Target, the CobW C-terminal domain-containing protein from Paracoccus methylarcula: MPVPARGHVPTPAPHGQFASLLLTPDGLVDAEGLAQALAGDPDITRAKGFVPTRTGLALLHVVGHRNSVEAATGDHPVGVVCIGLKGRLDPARLNRAMSDAEAAVRPVS

Starting design, a 72-residue minibinder: NPLPTLEELKAKGFNNLSEEDLKILAKYARKELGLDSAKKVRAFFYNYSHMDEEFEGEIAKVWDKIKKGASQ

The site is a set of target strands exposing hydrophobic Phe18, Leu22, Phe50, Val81 and Ile83, along with basic Arg46 and Lys48 and a loop bearing His76 and Pro77. The binder covers it mainly with helix 3 and the following loop. All structures and outcomes here are computed, not measured, and real binding may differ.

The first mutant is Leu35Ile/Arg42His/Glu58Ala, at positions touching target Leu22, Pro77 and Phe18, respectively. As a result, predicted affinity drops. The binder cannot be placed reliably, so no single swap can be blamed.

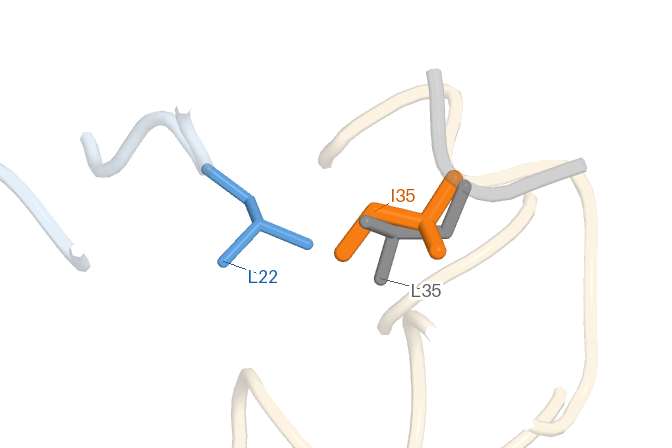
Leu35Ile beside target Leu22, with the old side chain gray, the new one orange and target residues blue. Dashes in these pictures mark polar contacts in a single prediction; the description keeps to bonds found in a majority of the models.

Lys40Glu/Phe44Leu/Tyr46Ala alters helix 3, where Lys40 meets target Leu22, Phe44 covers target Ser20 and Val81, and Tyr46 lies against target Phe50 and Pro77 while hydrogen-bonding to His76. According to the prediction, this mutant binds worse than the start. No dependable pose emerges; losing two aromatic rings may leave the strands poorly covered.

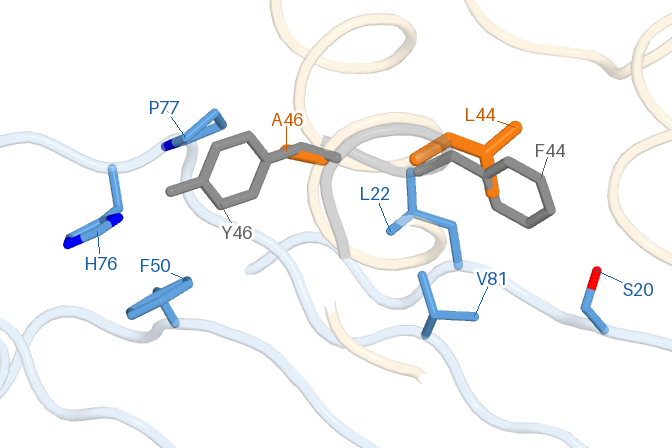
Phe44Leu and Tyr46Ala with target Ser20, Phe50, His76, Pro77 and Val81.

Asn15His/Tyr46Gln replaces the same tyrosine and a loop residue that grazes target Pro77. Carrying both, the binder is predicted to bind worse than the start. Its placement is uncertain, perhaps because glutamine can hydrogen-bond but lacks a broad ring.

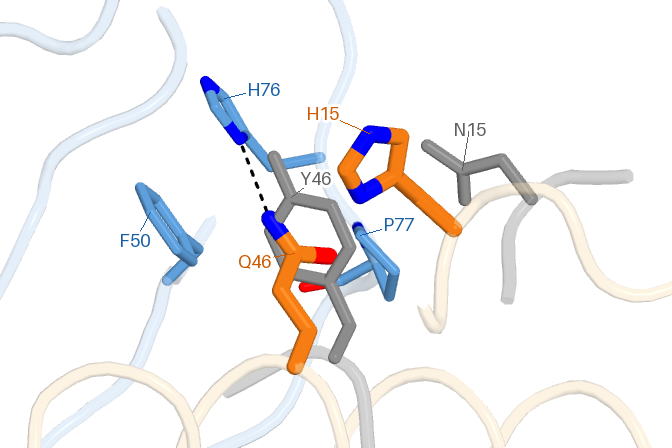
Tyr46Gln and Asn15His with target Phe50, His76 and Pro77.

Lys12Tyr/Glu53Tyr/Ala70Leu changes helix 1, the loop after helix 3, and helix 4, all at positions without lasting target contact. The computed call: far better, making this the current lead. Only Tyr53 reaches the target, at Ala13, Arg46 and Ile83. The binder shifts, its His50 hydrogen-bonding to target Lys48, while its Asp52 and Glu54 lose salt bridges to target Arg46 and its Phe55 leaves target Phe18. Added aromatic packing is the likeliest reason, though no swap is isolated.

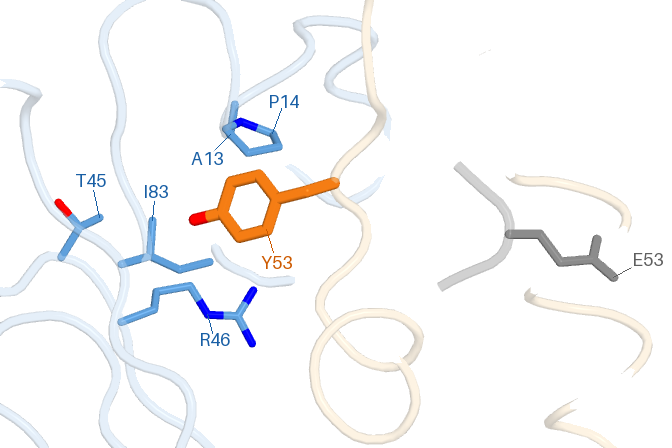
Glu53Tyr with target Ala13, Arg46 and Ile83, the old binder overlaid on the new pose.

Lys10Arg/His50Gln/Ala60Pro replaces that histidine and two helical residues off the interface. This mutant is expected to lose affinity against the current lead. The pose moves, yet Gln50 keeps the bond to target Lys48, so that contact offers no explanation. Proline may disturb helix 4.

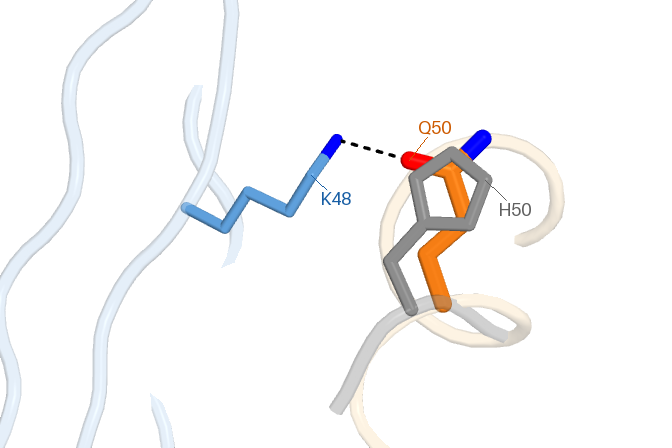
His50Gln beside target Lys48.

In Asn47Asp/Ile59His, the original asparagine hydrogen-bonds to target Lys48 and touches Phe50 and Val81, while the isoleucine has no regular partner on the target. In the model, the pair seems strongly unfavorable to binding, and no clear pose remains. Burying a charge may be costly even beside a lysine, or His59 may upset the binder's fold.

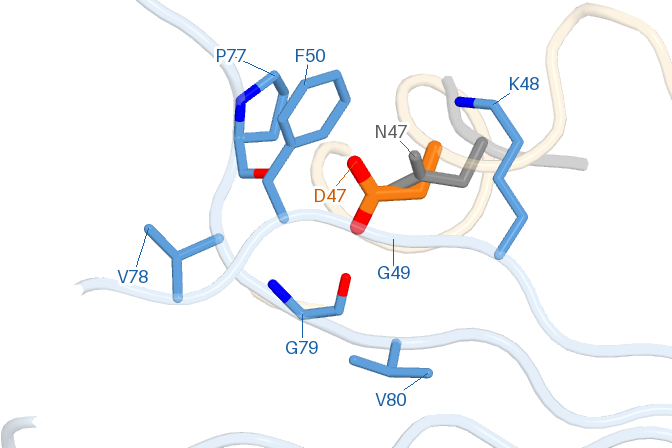
Asn47Asp overlaid on the earlier pose, with target Lys48, Gly49 and Phe50.

Leu35Ile/Met51Leu/Phe55Pro changes three loop residues: Leu35 touches target Leu22, Phe55 touches target His15, and Met51 sits among target Arg46, Lys48, Val81 and Ile83. Predicted affinity rises as a result, and this becomes the current lead. Ile35 keeps its partner, Leu51 keeps most packing and a backbone hydrogen bond to target Arg46, and Pro55 loses contact. The pose shifts, bringing binder Lys40, Ala43 and Phe44 against target Thr24, Pro77 and Leu22, respectively, so helix 3 may sit better.

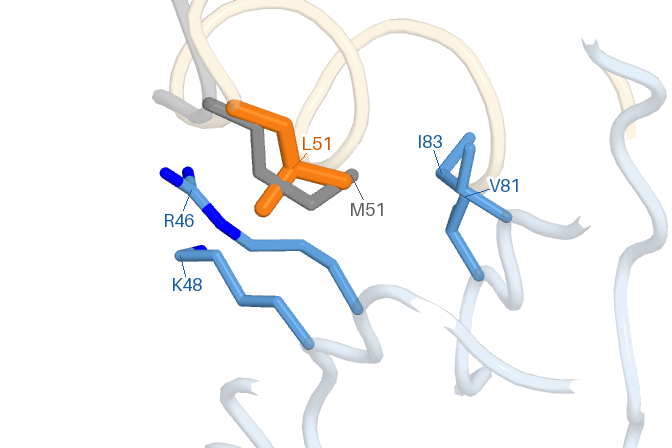
Met51Leu with target Arg46, Lys48, Val81 and Ile83.

Ala43Lys/Tyr46Leu/Leu51Gln replaces two neighbors of target Pro77 and the leucine over target Val81 and Ile83. The prediction has it binding far worse than the current lead, without a trustworthy pose. Crowding at 43, ring loss at 46 and polarity at 51 could each contribute.

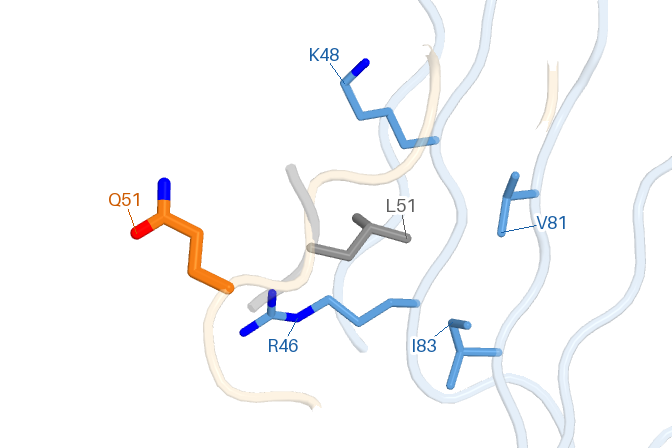
Leu51Gln overlaid on the earlier pose, with target Arg46, Lys48, Val81 and Ile83.

Ala43Tyr/Tyr46Phe/Tyr53Asp changes the same helix positions plus Tyr53, now resting on target Phe18, Arg46 and Ile83. With these swaps, modelled binding is far weaker, and the placement is unresolved. Possible causes are bulk at 43, the missing hydroxyl at 46, and a charge replacing the ring at 53.

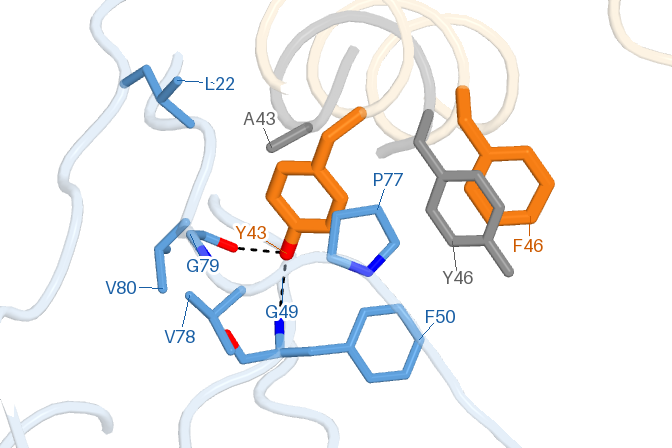
Ala43Tyr and Tyr46Phe with target Leu22, Phe50 and Pro77.

Phe44Leu/Tyr46Val replaces one ring over target Ser20, Leu22 and Val81 and another against target Phe50, His76 and Pro77. The predicted verdict: far worse. No convincing pose is found, suggesting that hydrophobicity without the rings' size and shape is insufficient.

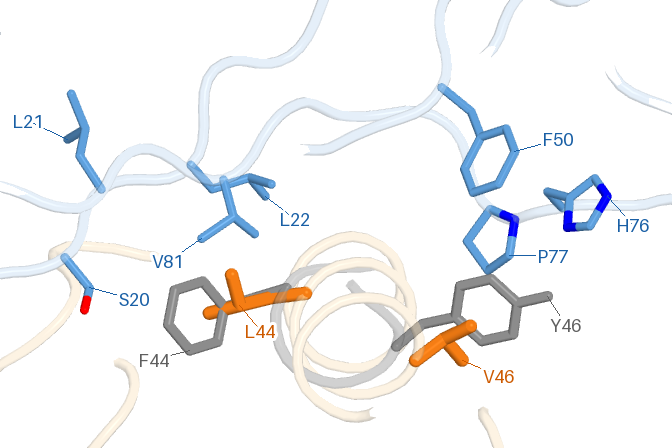
Phe44Leu and Tyr46Val overlaid on the earlier pose, with target Leu22, Phe50, His76 and Val81.

Ile35Val/Glu56Lys alters loop residues that touch target Leu22 and brush target Gly16, respectively. The mutant is predicted to lose affinity. Neither new residue holds a target contact: valine is probably too short, and lysine may suit this basic site poorly.

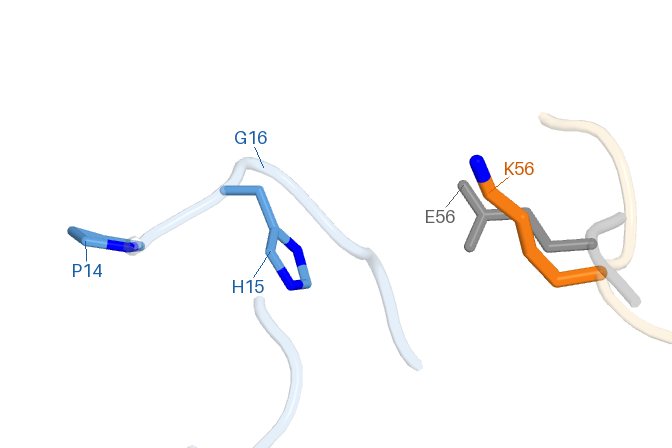
Glu56Lys with target Pro14, His15 and Gly16.

Lys40Trp/Ala43Glu/Glu56Arg changes that glutamate, the lysine against target Leu22 and Thr24, and the alanine against target Pro77. Placed in the current lead, the set appears highly unfavorable to computed binding. With no reliable pose to inspect, crowding along helix 3 is only a guess.

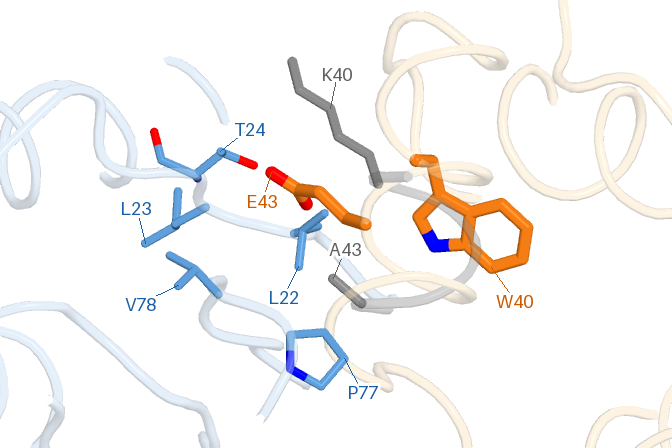
Lys40Trp and Ala43Glu overlaid on the earlier pose, with target Leu22, Thr24 and Pro77.

Tyr46Glu/Tyr48His/Tyr53Phe replaces the tyrosines at target His76, at target Val81 and Ile83, and at target Phe18 and Arg46. The result is a large loss of predicted affinity and an ill-defined pose. Glu46 is the most drastic change chemically, but the others may contribute.

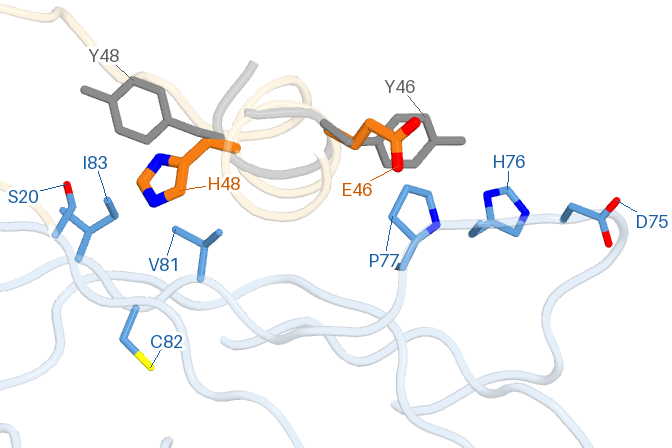
Tyr48His and Tyr46Glu overlaid on the earlier pose, with target His76, Pro77, Val81 and Ile83.

Ser49Ile/Ala60Leu changes positions in helices 3 and 4 that lack persistent target contact. By the prediction, it binds better, and it becomes the current lead. Neither new side chain engages the target, but binder Tyr53 gains a hydrogen bond to target Thr45, and binder Ala43 moves from target Pro77 to Leu22. The benefit may come indirectly, through packing within the binder.

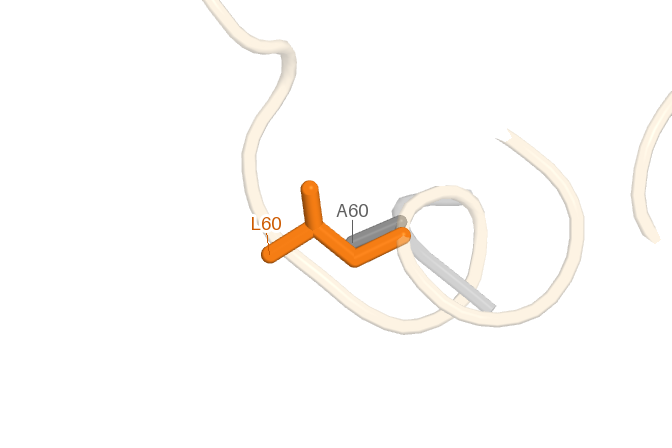
Ala60Leu, with no target residue near enough to draw.

Leu51Met/Asp64Glu restores methionine where leucine touches target Lys48, Val81 and Ile83, and alters a helix 4 residue off the interface. Carrying these, the binder is expected to bind better, and both are kept. Met51 adds packing with target Arg46 and Ala47 and regains the backbone hydrogen bond, while binder Asp52 and Glu56 form salt bridges to target Arg46 and Lys86. Methionine's reach may suit this pose, though leucine also appeared in an improved mutant and neither swap was tested alone.

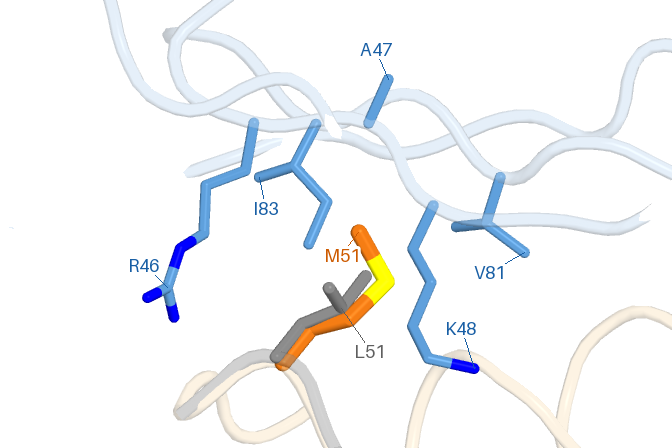
Leu51Met with target Arg46, Ala47, Lys48, Val81 and Ile83.

Phe44Gln/Tyr53Trp/Glu56Arg replaces the ring spanning target Ser20 to Leu22, the ring on target Phe18, Arg46 and Ile83, and the partner of target Lys86. This mutant is expected to lose much of its affinity, and its pose is indeterminate. Lost hydrophobic cover, an oversized ring and charge repulsion are all plausible.

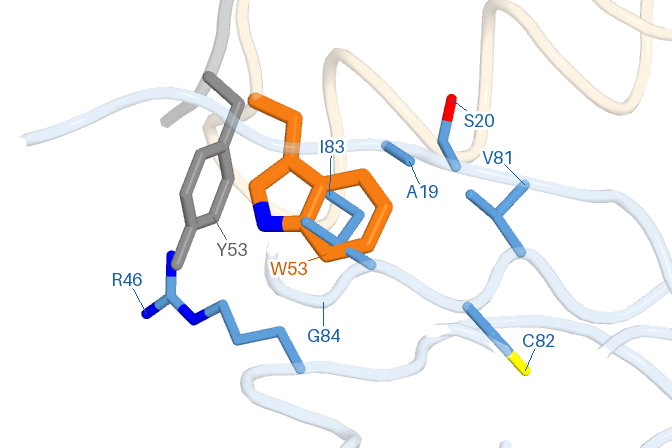
Tyr53Trp overlaid on the earlier pose, with target Ser20, Arg46, Val81 and Ile83.

The best design, predicted to bind far better than the start, carries Lys12Tyr/Leu35Ile/Ser49Ile/Glu53Tyr/Phe55Pro/Ala60Leu/Asp64Glu/Ala70Leu: NPLPTLEELKAYGFNNLSEEDLKILAKYARKELGIDSAKKVRAFFYNYIHMDYEPEGEILKVWEKIKKGLSQ

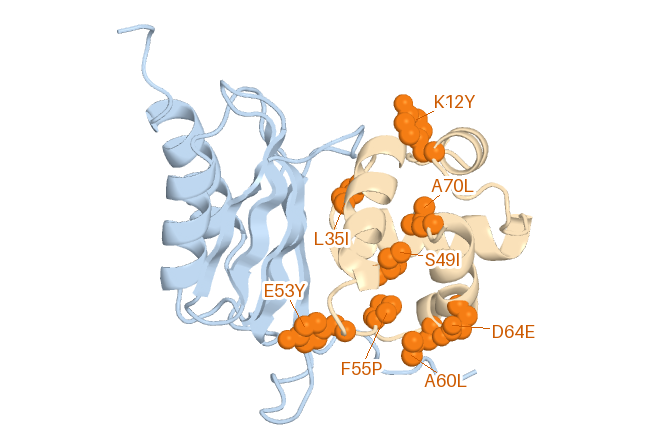
The final complex, target pale blue and binder pale orange, with side chains that differ from the start as orange spheres.

For this target, the predictions favor aromatic and hydrophobic cover over the strands: binder Phe44 on target Leu22 and Val81, Tyr46 against target Phe50, His76 and Pro77, Tyr48 on target Ile83, and Tyr53 across target Phe18, Arg46 and Ile83. On the binder they also favor methionine or leucine at 51, isoleucine or leucine at 35, a small residue at 43, and neutral Asn47 bonding to target Lys48. Acidic residues at 52 and 56 complement target Arg46 and Lys86.

They disfavor mutants that replace binder Phe44 or Tyr46, enlarge Ala43, shorten Ile35, make 51 polar, or put negative charge at 47 or 53 or positive charge at 56. Every swap came with others, so each preference is an inference, best supported at Tyr46, where every replacement accompanied a predicted loss.